Side-chain changes in a nanobody designed against the UPF0147 protein Aboo_0645

A phenylalanine projecting from a helix, with acidic residues close by, was the most distinctive feature of the binding site on the target, the archaeal UPF0147 protein Aboo_0645. Variants of a nanobody against this site were each compared with the baseline, the best design up to that point. All structures and binding outcomes described here were computed, and none was measured. Residues are numbered sequentially along each chain, not by an antibody scheme.

Target sequence: MSDKDKLYQEIVSMMEELSEDTSLPRNIRKGISNAKDILTKKEQALDVRIASAIFALDEIANDPNIPVHGRTMVYMIMGKLETLSKELSS

Starting nanobody sequence: QWQLVESGGGLVQAGGSLRLSCTASGFTGTIEVMGWYRQTAGNEREWVAFITDKGNTIYADSVKGRFTISRDNAKNTVYLQMNSLKPEDTAVYYCAARVRDIYGARDYWGQGTPVTVSS

A model of the two together, with the target as the first chain:
């Protein structure tokens, strides 16, 4: 697997784990699952998938009910998505 | 200073069409992505469609094939052409944009434009 493929799979895995974390409110878990669904729509261009997933995650991070650990993990995922986006420059 | 102004909402019968528009103004950065969310009463906002500054688009499964998003870069305007409308499309539609400047990226939301699809 390329380094980009490894980063992509790491991001998806982090989103899956977080979407199932019962310490987070249900609406937060659903929001993360929706962002993962956006990212994994493989019939679409990766740039729009990444940008749209970041947008969806940022809304979740700004929810006033998100616990600190969840907010931290969401920002980490967003940062990794930004990195993946930059590595796709051709 | 940043402003997203929506228009085009209203009441329409099922099977009909509406075109929403949203113009971004007052910004000094790059608009990386623009698009639309919608919210039905008592529910979370759900994404509808997004378009990047390169013109790549993505649609929610519930609207794919019926809705078309487009962007006029000269006017910083995004459009949502909504065809074959169904009662379940009834919602408040929010324009959204992610803007990047020298201080980072920020997300902006419009006030929302109500769309009602009657049976």
């Amino acid at each position: 697997m390329s380094d980009k493929d490894k980063l992509y799979q790491e991001i998806v895995s982090m989103m899956e784990e977080l979407s199932e974390d019962t310490s987070l409110p249900r609406n937060i878990r659903k929001g993360i699952s929706n962002a993962k669904d956006i990212l994994t729509k493989k019939e679409q261009a990766l740039d729009v998938r990444i940008a749209s997933a970041i947008f969806a995650l940022d809304e979740i991070a700004n929810d006033p009910n998100i616990p600190v650990h969840g907010r931290t993990m969401v920002y980490m995922i967003m940062g990794k998505l930004e990195t993946l986006s930059k590595e796709l420059s051709s | 200073q940043w402003q997203l102004v929506e228009s085009g909402g209203g009441l329409v019968q099922a099977g009909g069409s509406l075109r929403l528009s949203c113009t971004a103004s007052g910004f000094t950065g790059t608009i990386e992505v623009m698009g639309w969310y919608r919210q039905t009463a008592g529910n979370e906002r759900e994404w509808v469609a997004f378009i990047t500054d390169k013109g790549n688009t993505i649609y929610a499964d519930s609207v794919k094939g019926r809705f078309t998003i487009s962007r006029d870069n000269a006017k910083n305007t995004v459009y949502l052409q909504m065809n074959s409308l169904k009662p379940e499309d009834t919602a408040v539609y929010y324009c959204a944009a992610r803007v990047r400047d020298i201080y980072g990226a920020r997300d902006y939301w419009g006030q929302g434009t109500p769309v009602t699809v009657s049976s």

In the starting model, that phenylalanine, target Phe55, was surrounded by binder Tyr37 and Trp109 from the framework, Phe50 from CDR2, and Ala96, Arg98 and Asp107 from CDR3. CDR2 also covered a second patch around target Asp47 and Val48. Salt bridges joined binder Arg98 to target Asp58 and Glu82, binder Arg100 to target Glu82, binder Asp61 to target Lys41, and binder Lys64 to target Glu43.

Ala96→Arg with Arg98→Tyr, both in CDR3, came out behind the starting design in the prediction. Ala96 had rested against target Phe55, while Arg98 had lain along target Ile54 and Phe55 and paired with Asp58 and Glu82. The variant could not be placed reliably on the target. Crowding at position 96 and loss of charge at 98 were both plausible causes.

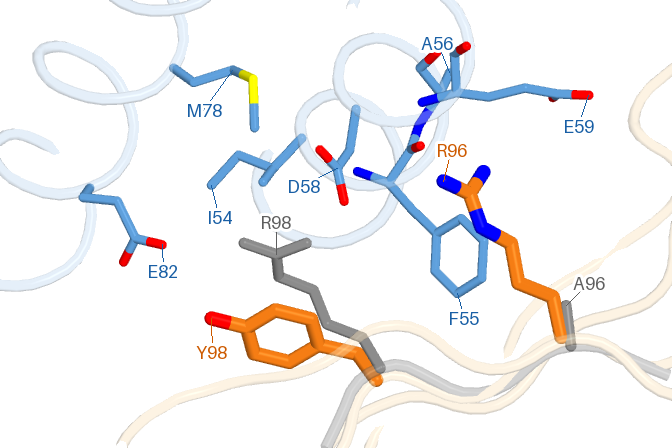
Ala96→Arg and Arg98→Tyr overlaid on the baseline pose near target Phe55, Asp58 and Glu82, with old side chains gray, new ones orange and target residues blue. Throughout, dashed lines are the polar contacts of just the one model drawn; the text counts only contacts that most of the models share.

Thr52→Gln, in CDR2, gave a poorer predicted binder. The threonine had sat against target Val48. No dependable model showed where the glutamine went, but its longer side chain may have been hard to fit beside the helix.

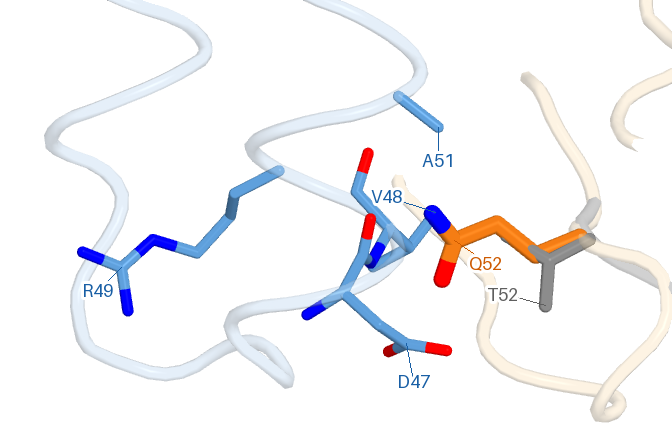
Thr52→Gln overlaid on the baseline pose near target Asp47, Val48 and Ala51.

Thr52→Ser was far superior by the score and became the baseline. Serine kept the contact with target Val48 and added a hydrogen bond to target Asp47, although binder Asp53 now lay near that same negative charge. Serine is threonine without the methyl group, so the smaller side chain probably let the hydroxyl settle more comfortably against the target.

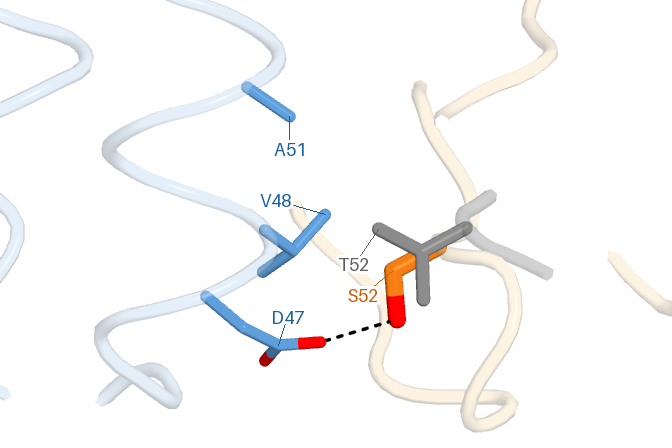
Thr52→Ser beside target Asp47, Val48 and Ala51.

Asp53→Ser and Tyr59→Ser, both in CDR2, together came out ahead in the prediction and were carried forward. Ser53 made no lasting contact, but its neutral side chain no longer set a negative charge near target Asp47. Position 59 only grazed target Lys41 before and after, and binder Arg98 lost its contact with target Phe55. Relief of repulsion was a reasonable explanation, though neither change was tested alone.

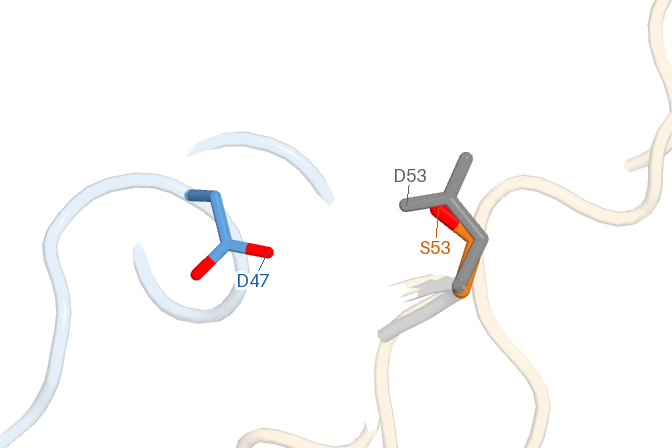
Asp53→Ser beside target Asp47.

Ser59→Gln scored about level with the baseline and was not kept. Either side chain merely brushed target Lys41, suggesting that this peripheral position had little to gain from a longer polar group. A salt bridge between binder Arg45 and target Glu59 disappeared without evident cost.

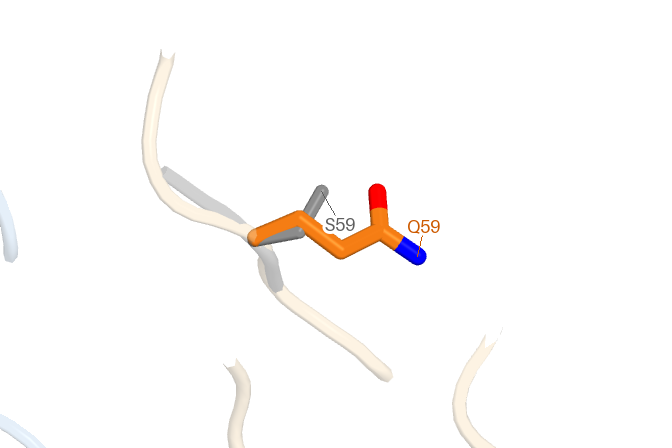
Ser59→Gln, with no target residue near enough to be drawn.

Combining Phe50→Tyr in CDR2 with Asp107→Tyr in CDR3 produced a much poorer predicted binder. Phe50 had packed against target Ser52 and Phe55, and Asp107 had touched target Phe55 while lying near Asp58. The new contacts were uncertain because no convincing complex emerged. A hydroxyl buried at position 50 or a bulky ring at 107 could have disturbed the fit around the target phenylalanine.

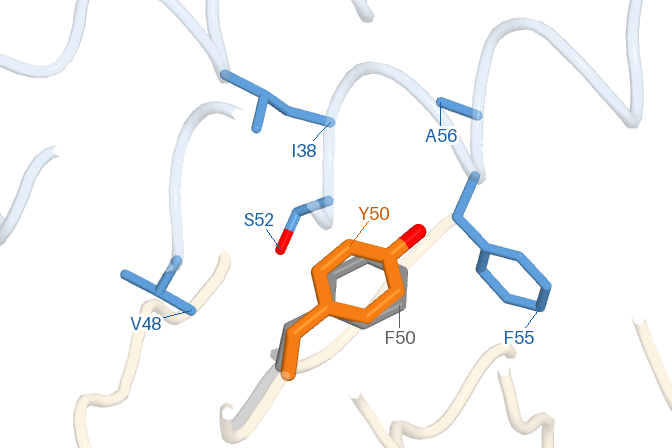
Phe50→Tyr beside target Val48, Ser52 and Phe55.

With Ser52→Leu, the nanobody fell far behind in the prediction. The change removed the hydroxyl that had bonded to target Asp47 and put a branched hydrocarbon where serine had met target Val48. The variant's placement was unresolved, but the result agreed with the glutamine and threonine comparisons in suggesting a tight space.

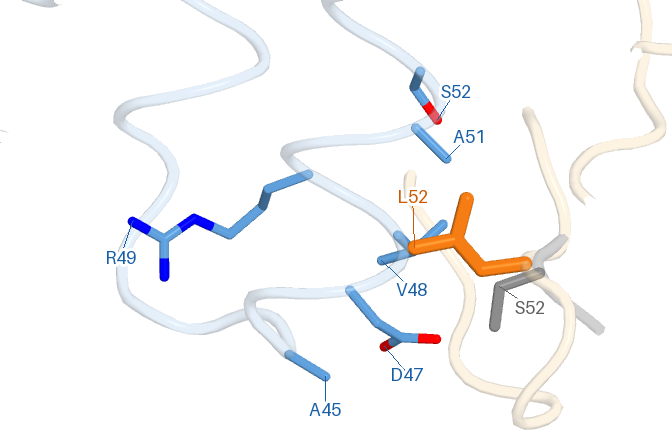
Binder Ser52→Leu overlaid on the baseline pose near target Asp47, Val48 and Ala51.

The pair Phe50→Thr and Ala96→Met was far inferior by the score. Both original residues had contacted target Phe55, and the variant yielded no trustworthy arrangement of the two proteins. Threonine offers much less nonpolar surface than a phenyl ring, and methionine needs more room than alanine, so either might have spoiled the packing.

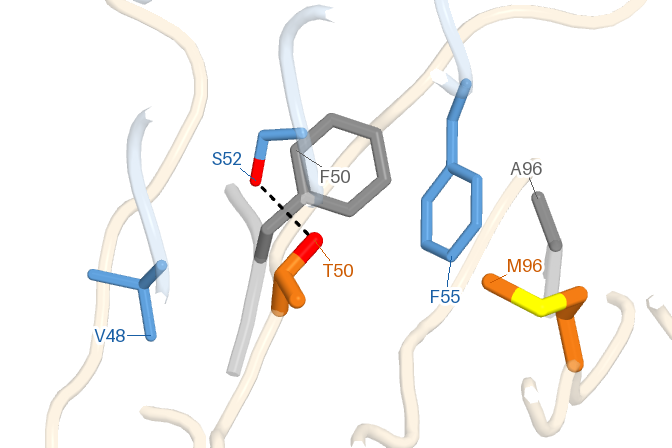
Phe50→Thr and Ala96→Met beside target Val48, Ser52 and Phe55.

Phe50→Ile with Ala97→Leu made a far poorer predicted binder. In the baseline, Phe50 lay against target Ser52 and Phe55, whereas Ala97 in CDR3 hardly reached Phe55. No reliable contacts could be assigned afterwards. Isoleucine is hydrophobic but lacks a flat aromatic face, which may have mattered, although the added bulk at position 97 could also have been responsible.

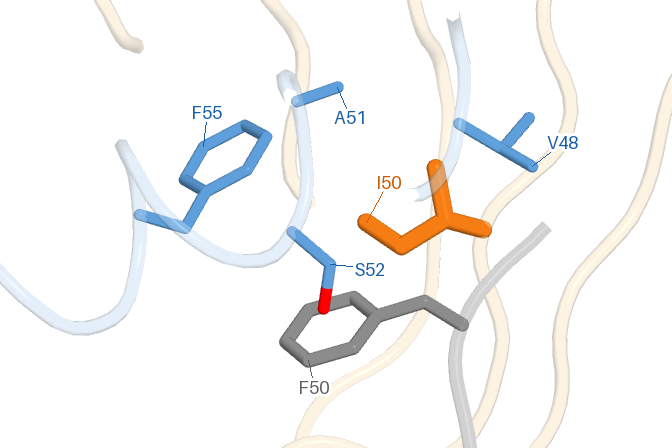
Phe50→Ile beside target Ala51, Ser52 and Phe55.

Thr57→Leu, in CDR2, came out behind the baseline in the prediction. Both residues made only glancing contact with target Gln44 and Val48, so the local contacts did not explain the result. The salt bridge from binder Arg45 to target Glu59 was lost, but that had also happened with Ser59→Gln at no apparent cost.

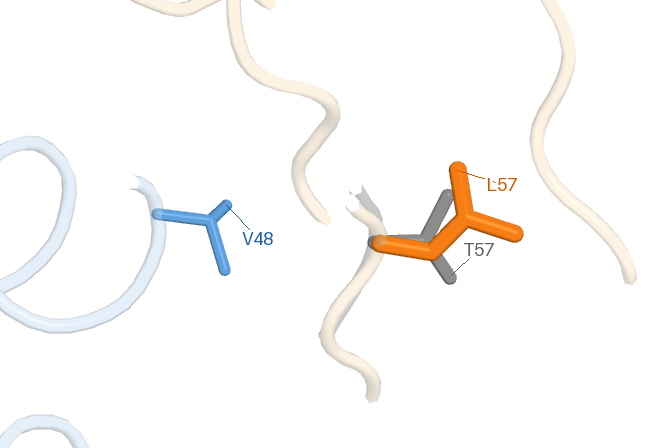
Thr57→Leu beside target Val48.

Val33→Ile in CDR1 with Lys54→Arg in CDR2 left the prediction essentially unchanged, and the baseline stood. Ile33 kept valine's contact with target Ala51 and also reached Phe55, which binder Arg98 touched again. Binder position 54 stayed at the fringe of target Asp47. The additional packing thus brought no net predicted benefit in this pair.

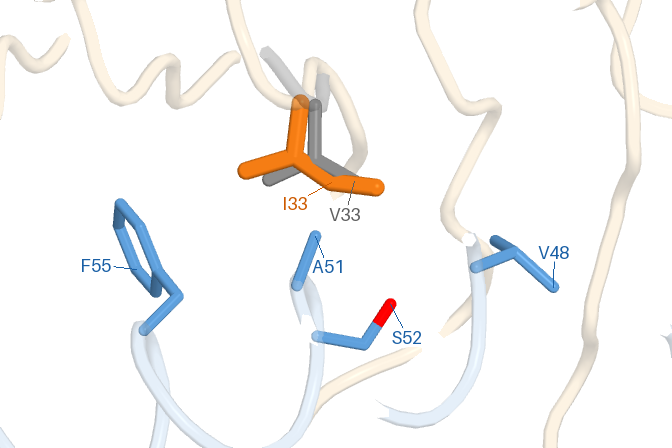
Val33→Ile beside target Ala51 and Phe55.

By the score, Arg98→Phe was far inferior to the baseline. Arginine had lain against target Ile54 and formed salt bridges with Asp58 and Glu82, and without it the binding geometry was poorly defined. A phenyl ring can pack but cannot pair with carboxylates. This single change, consistent with the earlier variant containing Tyr98, suggested that the acidic patch favored a long, positively charged side chain.

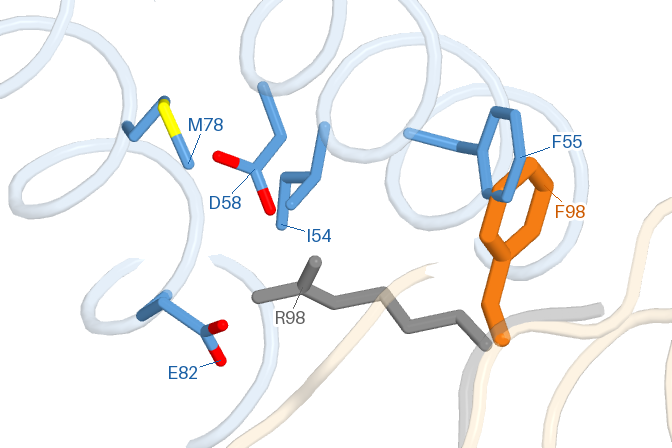
Arg98→Phe overlaid on the baseline pose near target Ile54, Asp58 and Glu82.

Ser52→Thr with Ser53→Asp, which restored two starting residues, came out far behind in the prediction. Thr52 still hydrogen-bonded to target Asp47 and packed against both it and Val48. Asp53 had no persistent target contact, and binder Ile58 lost touch with target Ile38. These modest differences did not account for so large a drop, but they indicated that the hydrogen bond at position 52 was not the whole advantage of the two serines.

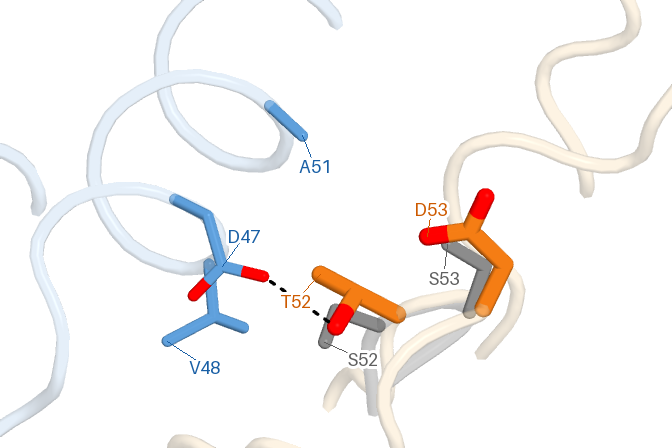
Binder Ser52→Thr and Ser53→Asp beside target Asp47, Val48 and Ala51.

Ser59→Thr together with Ala96→Leu was a much poorer predicted binder. Position 59 still only skimmed target Lys41. Leu96 contacted target Phe55 as alanine had, but binder Arg98 lost its salt bridge to target Asp58. The larger residue may have shifted CDR3 against the helix, an inference that fitted the Arg96 and Met96 variants, although each of the three carried a second change.

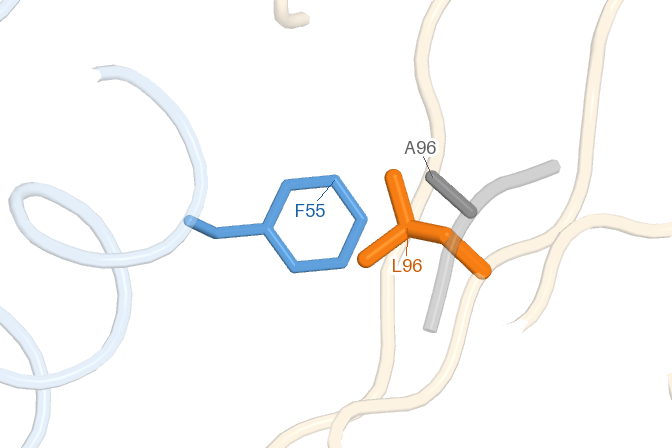
Ala96→Leu beside target Phe55.

Ile58→Trp, in CDR2, proved far inferior by the score. Isoleucine had nestled among target Ile38, Lys41, Gln44 and Val48. The variant had no well-defined position on the target, probably because the broad, rigid indole ring was too large for that space.

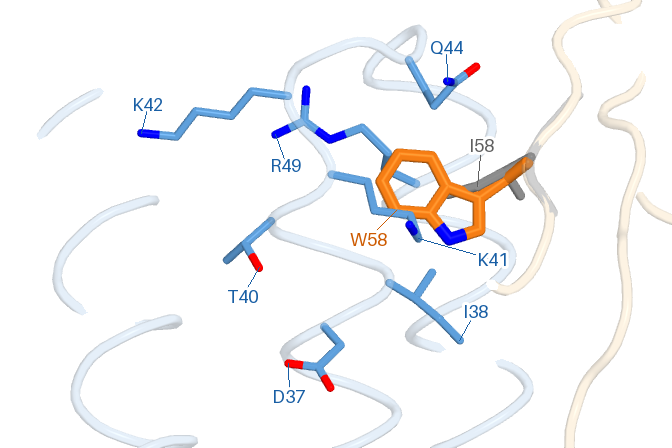
Ile58→Trp overlaid on the baseline pose near target Ile38, Lys41, Gln44 and Arg49.

Asp107→Asn, in CDR3, gave a better predicted binder and was retained. Aspartate had touched target Phe55 while holding a negative charge near target Asp58. Asparagine kept the packing and formed hydrogen bonds to the backbone of target Phe55 and to Glu59. An amide of nearly the same size presumably suited this spot because it removed the repulsion and supplied a hydrogen-bond donor. Elsewhere, binder Ile58 exchanged target Ile38 for Arg49, and binder Arg98 regained target Phe55 but lost its salt bridge to Glu82.

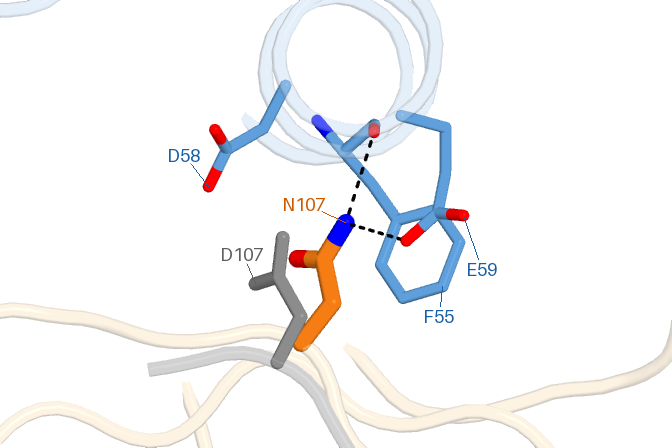
Asp107→Asn beside target Phe55, Asp58 and Glu59.

The best design overall carried Thr52→Ser, Asp53→Ser, Tyr59→Ser and Asp107→Asn. It came out far ahead of the starting nanobody in the prediction, and its interface was modelled with confidence.

Final nanobody sequence: QWQLVESGGGLVQAGGSLRLSCTASGFTGTIEVMGWYRQTAGNEREWVAFISSKGNTISADSVKGRFTISRDNAKNTVYLQMNSLKPEDTAVYYCAARVRDIYGARNYWGQGTPVTVSS

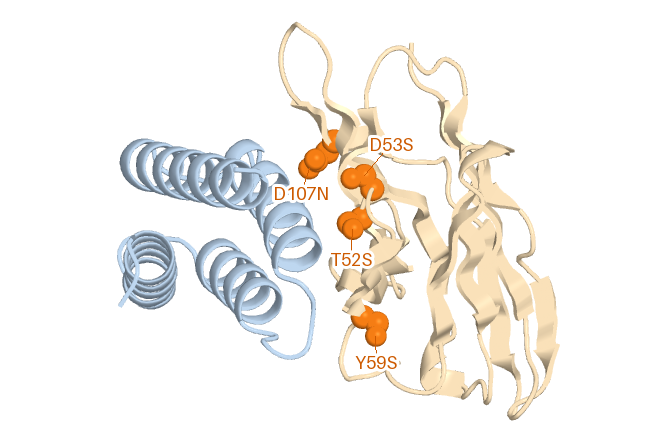
The whole final complex, with the target pale blue, the binder pale orange and the side chains that differ from the start shown as orange spheres.

Taken together, the predictions favored a binder that enclosed target Phe55 with aromatic residues at positions 37, 50 and 109 and a small alanine at 96. The evidence for Phe50 and Ala96 came only from paired changes, and that for Tyr37 and Trp109 only from modelled contacts. Facing target Asp58, Glu59 and Glu82, the favored design had arginine at 98 and a neutral amide at 107, supported by the unvaried Arg100. Against target Asp47 and Val48, it had a small hydroxyl-bearing serine at 52, an uncharged neighbor at 53 and a further hydrogen bond from Asn56. Binder Ile58 supplied a medium-sized hydrophobic side chain near target Lys41, alongside binder Trp47 and Asp61.

The predictions disfavored side chains larger than serine at binder position 52, leucine at 57, tryptophan at 58 and an aromatic ring at 98, as well as every variant that replaced Phe50 or enlarged Ala96. Added bulk brought no predicted gain wherever it was tried. The designs that came out ahead kept the packing around target Phe55 and placed compact, neutral polar groups where binder carboxylates had approached the target's acidic residues.